Biochemist: The site on this bacterial FMN-binding protein is largely loops rich in glycine and serine, with lysines alongside. How does a binder grip a surface whose backbone and polar groups could just as well pair with water?

The target is: MVSSTAEAQGRKSSQYSDGVYTATGEYGGQPSPITVKATLTDGVITALTITPHAYVPESLELQWRFAAAVPTVVIGKPIDQVKVGKLAGSSGTPKGFNDAIEQIKRQAARKG

The starting 64-residue minibinder is: MSDELRRALSARSISDLIVWAEEDSYGDFFWDFVGANGGSLDFEATKAYLIEQVAEWDADEAAQ

A model of the two together, with the target as the first chain:
């Protein structure tokens, strides 16, 4: 049995721990945060829930349109490859989403 | 200069900014700013804010 350099079998293909992580991202210096809840399995996002917090009705509508669109371009991707550009008519909301993703990566990072 | 930035710089009224924001995907920035300022429609402040957001996107793409 040689368990020296392999560290561990089966679960060592990702630098991120499996789990459900939540973070709130911000953008543009204005009070319209967006909360991202992502399930990570082997470093891949397998589930995603977006909670808009914009209080301005027009901004909230745009955040919900983003929330409806983003799972189709994120689910199934390694979290390291997730960076969403302009989407569903929004350029600010993707920045908040990407900010939340970076926070989730830090929460999930394996620390030896 | 990006086409988005050129169009934003040519805006001459709040109505121009609204049309631009909808067409160039900056509506969330526009309405967030207006809401944060109590619903006030200050053309110069709003335009300056939106120009800043376009410039940040341009800078992000250049750093890619």
């Amino acid at each position: 049995m040689v368990s020296s350099t392999a560290e561990a079998q089966g679960r060592k293909s990702s630098q991120y721990s499996d789990g459900v992580y939540t973070a709130t991202g911000e953008y543009g210096g204005q009070p319209s945060p967006i909360t991202v809840k992502a399930t990570l399995t082997d470093g891949v996002i397998t589930a995603l829930t977006i909670t808009p917090h914009a209080y301005v009705p027009e901004s909230l509508e745009l955040q919900w349109r983003f929330a409806a669109a983003v799972p189709t371009v994120v689910i199934g991707k390694p979290i390291d490859q997730v960076k969403v550009g302009k989407l569903a008519g929004s350029s600010g909301t993707p920045k908040g989403f990407n900010d939340a993703i970076e926070q989730i990566k830090r929460q999930a990072a394996r620390k030896g | 200069m990006s086409d988005e930035l050129r169009r934003a710089l040519s805006a001459r009224s709040i109505s121009d900014l609204i049309v631009w924001a909808e067409e160039d995907s900056y509506g969330d920035f526009f309405w967030d700013f207006v809401g944060a300022n109590g619903g006030s429609l200050d053309f110069e402040a709003t335009k300056a804010y939106l120009i800043e957001q376009v410039a940040e996107w341009d800078a992000d793409e250049a750093a890619q």

Structural biologist: Its third helix and the preceding loop lie against the site, flanked by helices 1 and 4. All structures and binding changes here are computed, with no confirmation by measurement. Each candidate is built on and compared with the current lead, the best design so far.

Biochemist: Is Trp31Asn in the binder likely to hurt the interaction?

Structural biologist: Yes, it is predicted to. Both side chains reach from helix 3 to target Glu58, but the small amide probably offers less packing surface than the indole.

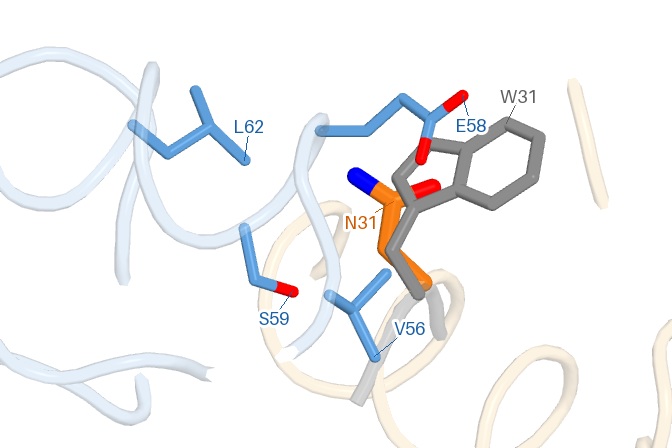
Trp31Asn near target Glu58 and Ser59, with the old side chain gray, the new one orange and target residues blue. These views use one predicted model apiece and draw its polar contacts as dashes; some don't hold up in repeat predictions, and the text doesn't count them.

Biochemist: Would you expect Phe29Tyr to destabilise the complex?

Structural biologist: No, predicted stability stays about the same. Either ring, on helix 3, rests against target Tyr27, Gly28, Ser91 and Gly92, and the hydroxyl adds no hydrogen bond to the target. Phe29 stays.

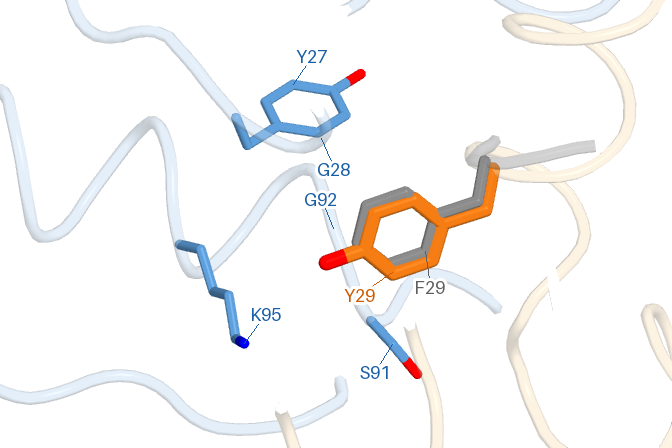
Phe29Tyr with target Tyr27, Gly28, Ser91 and Gly92.

Biochemist: Before I order Ser10Ala with Asp24Tyr, does the pair hurt binding?

Structural biologist: No, predicted binding improves greatly, and this candidate becomes the current lead. The contacts don't explain why. Before and after, position 10 in helix 1 has no lasting target contact, and position 24 in helix 2 only grazes target Lys86. Neither mutation can take the credit alone.

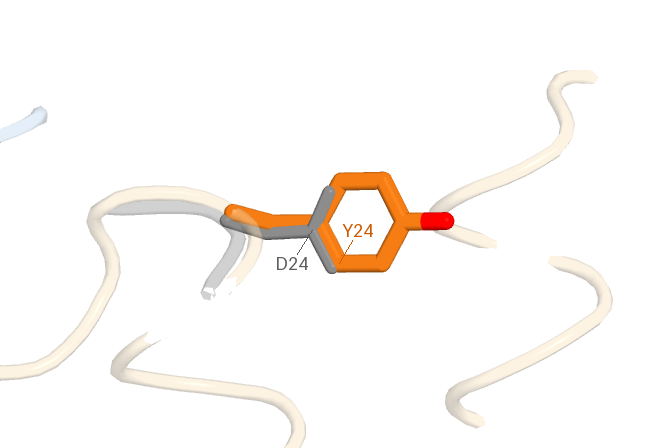
Asp24Tyr, with no target residue close enough to draw.

Biochemist: Is Glu4Lys an improvement or a regression over that lead?

Structural biologist: A large predicted regression. Helix 1 loses its salt bridge to target Lys86, which the new lysine may repel. Binder Tyr26 also lets go of Lys86, and binder Glu56 loses its salt bridge to target Lys95.

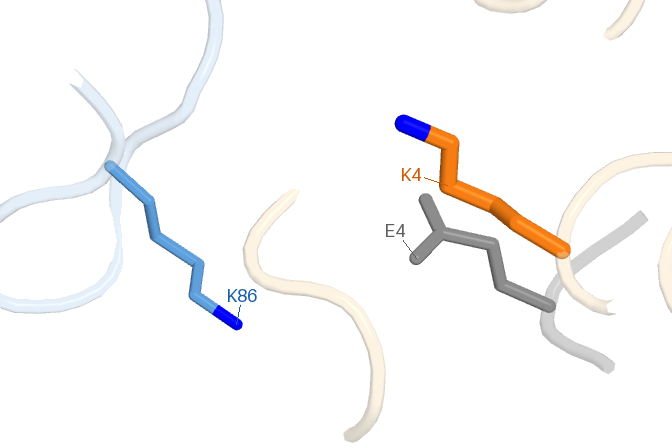
Glu4Lys with target Lys86.

Biochemist: How would Asp32Glu change the interaction?

Structural biologist: It would weaken it sharply, by prediction. On helix 3, the aspartate hydrogen-bonds to target Ser32 and Ser59. Glutamate keeps a side-chain bond to Ser59 but loses the Ser32 bond and its own backbone bond to Ser59. The charge is unchanged, so the extra methylene probably spoils the fit.

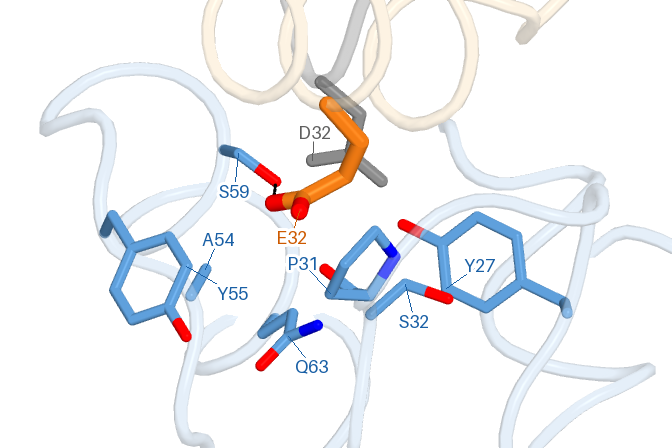
Asp32Glu with target Tyr27, Ser32 and Ser59.

Biochemist: Is Phe29Tyr likely to hurt on the current lead?

Structural biologist: Yes, here predicted binding is weaker. Phenylalanine lies against target Gly28, Ser91 and Gly92, and tyrosine keeps these and adds Tyr27, so the contacts don't account for the loss. A mutation tolerated in one background may be costly in another.

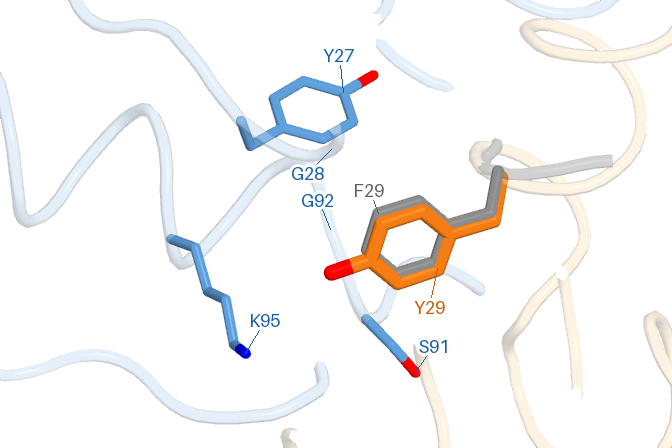
Phe29Tyr among target Tyr27, Gly28, Ser91 and Gly92.

Biochemist: Would Tyr24Phe with Tyr49Arg destabilise the complex?

Structural biologist: Yes, the modelled complex is much less stable. Phe24 gains a backbone hydrogen bond to target Lys86. In helix 4, Arg49 keeps tyrosine's bond to the target Gly28 backbone but loses its packing against Gly28 and Gln30. Binder Asp28 also loses its bond to target Ser90, and binder Glu56 its salt bridge. The missing ring at 49 may be responsible, but the two mutations aren't separated.

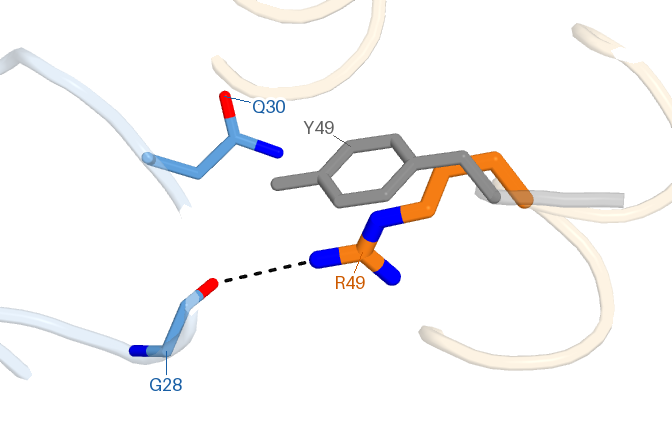
Tyr49Arg with target Gly28 and Gln30.

Biochemist: Before Tyr24Glu goes on the order sheet, does it hurt binding?

Structural biologist: Yes, predicted binding suffers. Both residues merely brush target Lys86, so the contacts offer no explanation. Position 24 does seem to matter, perhaps through the binder's own fold.

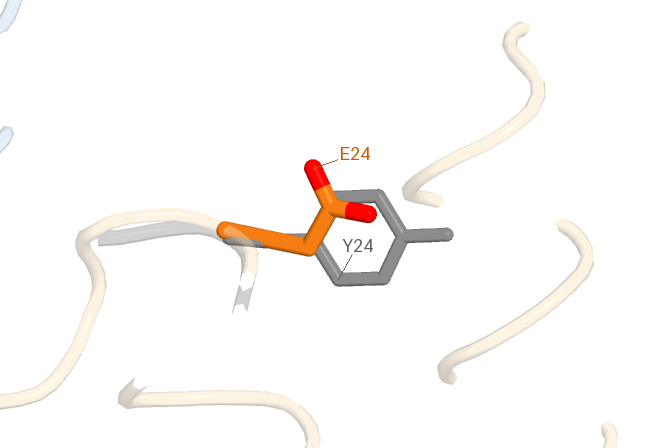
Tyr24Glu, with no target residue near enough to show.

Biochemist: Is Gly35Trp a step forward or back?

Structural biologist: A long step back in predicted binding. Glycine in helix 3 hardly reaches target Val56, whereas tryptophan packs against it and hydrogen-bonds to target Glu58. However, binder Phe29 loses its packing on target Gly28, binder Tyr49 its bond there, and binder Asp32 its backbone bond to target Ser59. The bulk probably shifts the binder out of position.

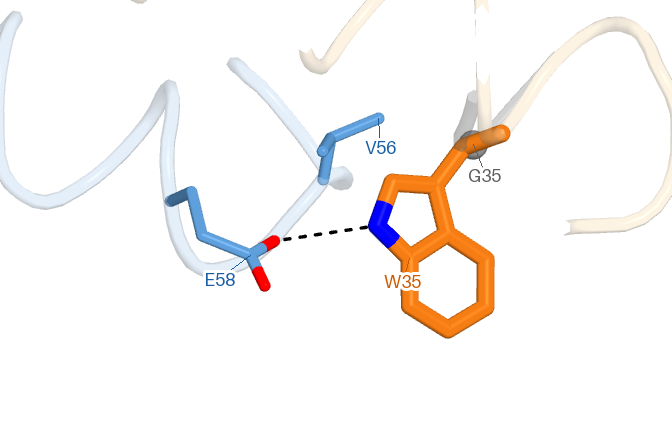
Gly35Trp with target Val56 and Glu58.

Biochemist: What would Trp31Lys do to the interaction?

Structural biologist: It is expected to weaken it severely. Tryptophan rests against target Glu58 and Ser59 in the current lead, while the lysine candidate has no reliably predicted binding position. An opposite charge near Glu58 apparently can't replace the ring.

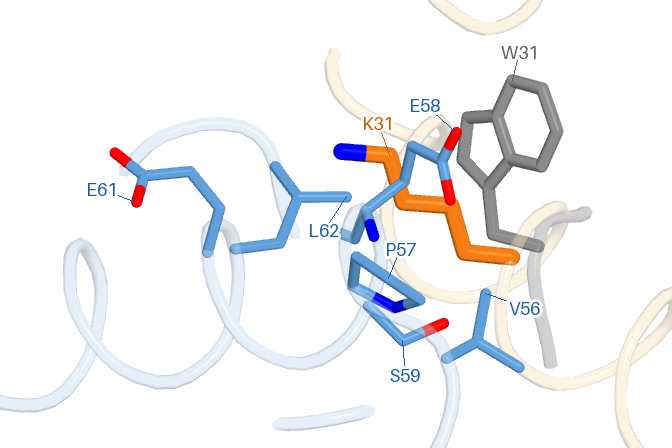
Trp31Lys laid onto the earlier design's pose, with target Glu58, Ser59 and Glu61.

Biochemist: Is Trp31Arg likely to hurt?

Structural biologist: Yes, the predicted loss is large. Again the binder can't be placed with confidence, so there are no new contacts to interpret. Together, asparagine, lysine and arginine suggest that this position benefits from the broad indole face.

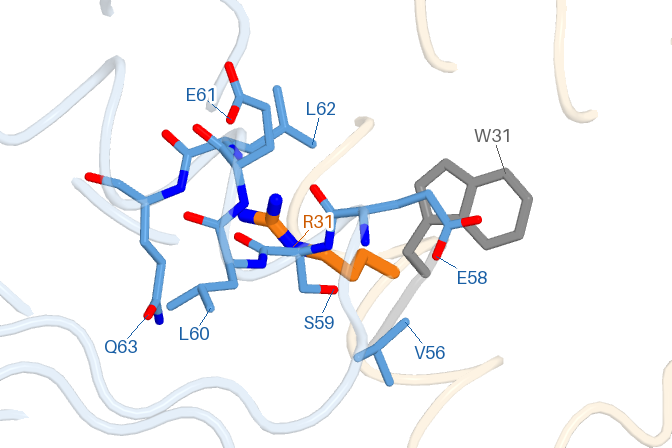
Trp31Arg overlaid on the earlier design's pose, with target Glu58, Ser59 and Leu62.

Biochemist: Would you expect Glu56Gly to destabilise the complex?

Structural biologist: Yes, heavily, in the prediction. The glutamate forms a salt bridge with target Lys95, which glycine scarcely touches. Losing that charge pair is the likely cause, and glycine's flexibility may also loosen helix 4.

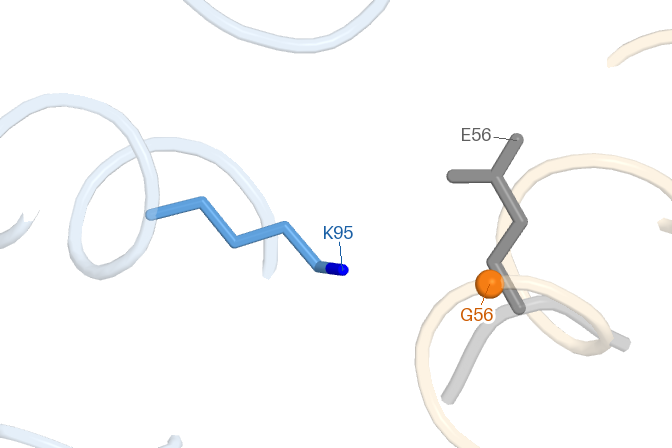
Glu56Gly with target Lys95.

Biochemist: Before I order Asp32Ala, does it cost binding?

Structural biologist: Yes, predicted binding falls steeply. Alanine retains the packing against target Gln30 and the backbone bond to Ser59, but its methyl can't accept hydrogen bonds from target Ser32 and Ser59. That points to the carboxylate as the important part.

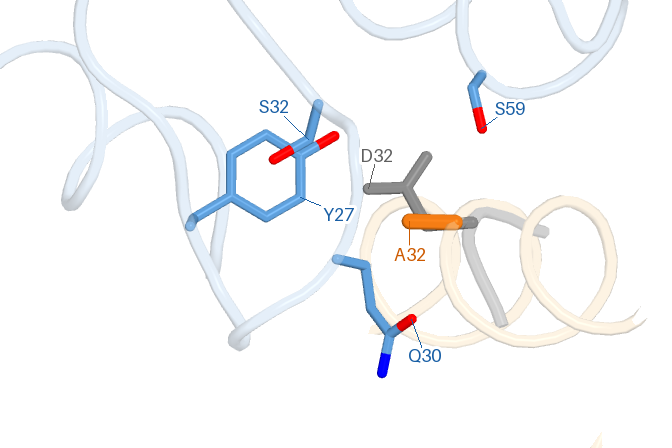
Asp32Ala with target Gln30, Ser32 and Ser59.

Biochemist: Is Asp28Leu with Tyr49Asn an improvement or a regression?

Structural biologist: A major predicted regression, with no trustworthy bound arrangement. In the lead, Asp28 on helix 3 hydrogen-bonds to target Ser90 and Thr93 and to the backbone of Gly92 and Thr93, which leucine's side chain cannot do. Asparagine meanwhile removes the ring lying against target Gly28 and Gln30. Either mutation, or both, could be responsible.

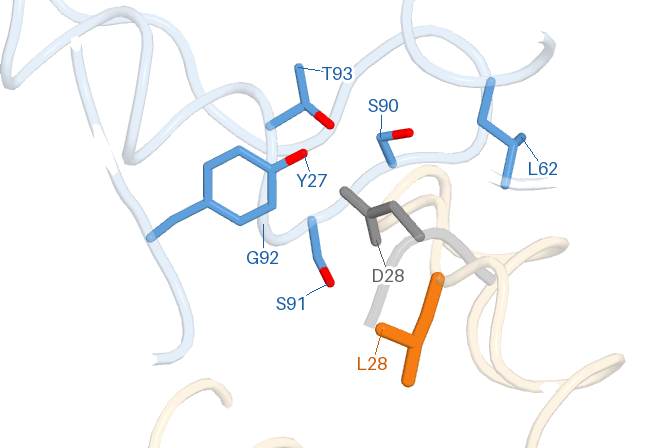
Asp28Leu laid onto the earlier design's pose, with target Ser90, Gly92 and Thr93.

Biochemist: How would Tyr26Thr with Asp32Gln change the interaction?

Structural biologist: It is predicted to weaken greatly, and the binder's placement becomes uncertain. Tyr26 on helix 3 hydrogen-bonds to target Lys86 and packs against it and Ser91. Threonine may be too short for that, while glutamine lengthens and neutralises the side chain facing target Ser32 and Ser59. Their effects can't be told apart.

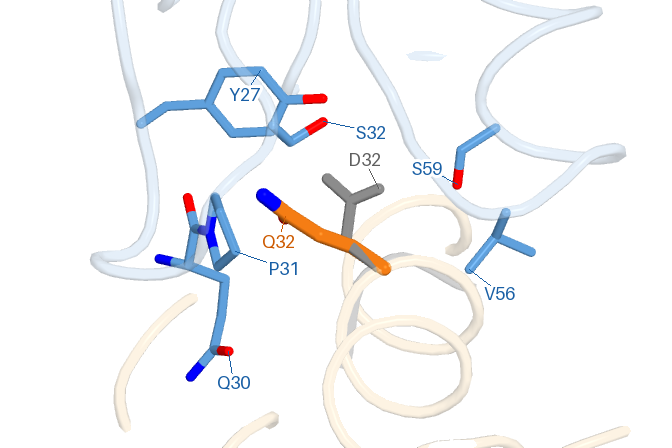
Asp32Gln with target Gln30, Ser32 and Ser59.

Biochemist: Is Asp3Glu likely to hurt the interaction?

Structural biologist: No, it is predicted to help, and this candidate becomes the current lead. Neither residue keeps contact with the target, so the interface gives no explanation. Glutamate generally suits helices better and might steady helix 1.

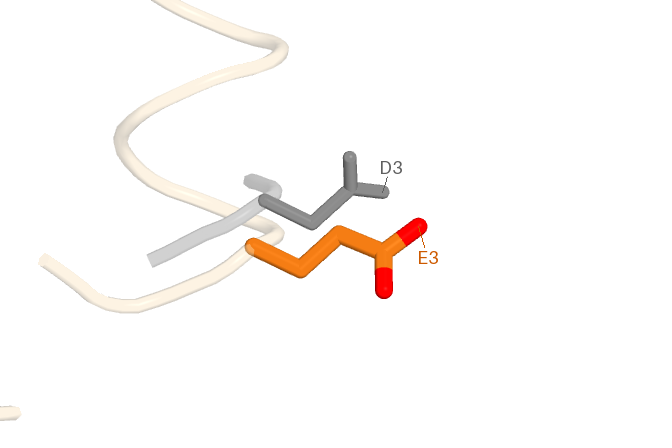
Asp3Glu, with no target residue close enough to draw.

Biochemist: Would Ile18Arg with Ala45Pro destabilise the complex?

Structural biologist: Yes, predicted stability drops. Neither position holds a target contact before or after. Elsewhere, binder Asp28 trades packing on target Leu62 for Gly92, and binder Phe29 and Asp32 pick up target Tyr27. Proline may distort helix 4, or arginine may disturb packing around helix 2.

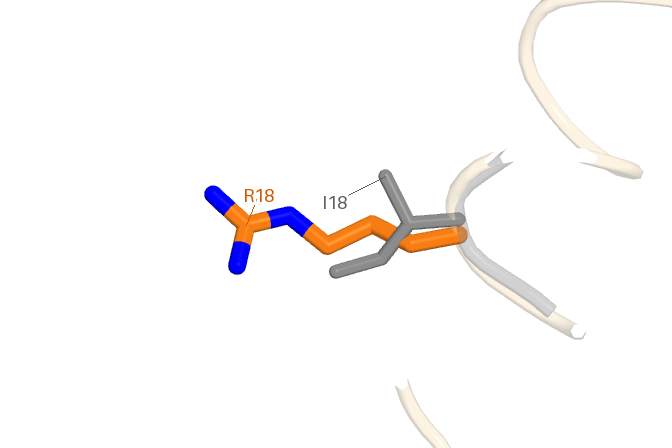
Ile18Arg, with no target residue near enough to show.

Biochemist: Which design comes out best overall?

Structural biologist: The one carrying Asp3Glu, Ser10Ala and Asp24Tyr. It is predicted to bind far better than the start, with a confidently modelled interface.

Its sequence is: MSEELRRALAARSISDLIVWAEEYSYGDFFWDFVGANGGSLDFEATKAYLIEQVAEWDADEAAQ

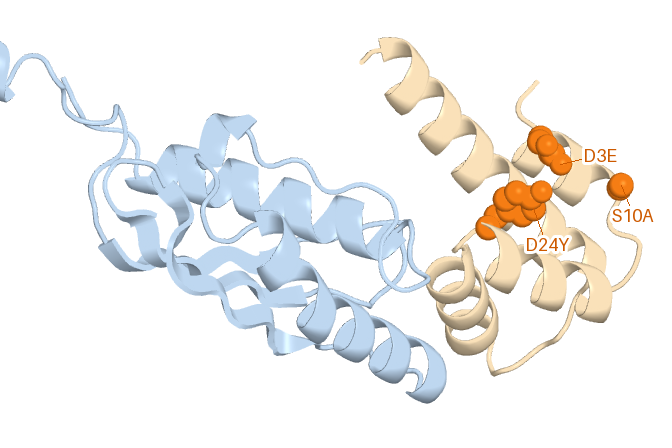
The final complex, with the target pale blue, the binder pale orange and side chains that differ from the start as orange spheres.

Biochemist: So what does this target want from a binder?

Structural biologist: The predictions favor short carboxylates against its hydroxyls and backbone. Binder Asp32 suits target Ser32 and Ser59, and binder Asp28 suits the target's Ser90 to Thr93 stretch, though it is only mutated in a pair. They also favor binder Glu4 and Glu56 opposite target Lys86 and Lys95.

Aromatic rings supply packing, with tryptophan preferred at binder position 31 and phenylalanine the safer choice at 29. Binder Tyr26 and Tyr49 both pack and hydrogen-bond, although neither is mutated alone. Binder Ser25 and Trp57 also sit against the loop around target Ser91, but are never varied.

The predictions argue against bulk at binder position 35, lengthening or trimming Asp32, removing the flanking salt bridges, and trading Trp31 for a positive charge. The predicted gains come from positions with little or no target contact, so they favor preserving the central contacts and varying the helices behind them.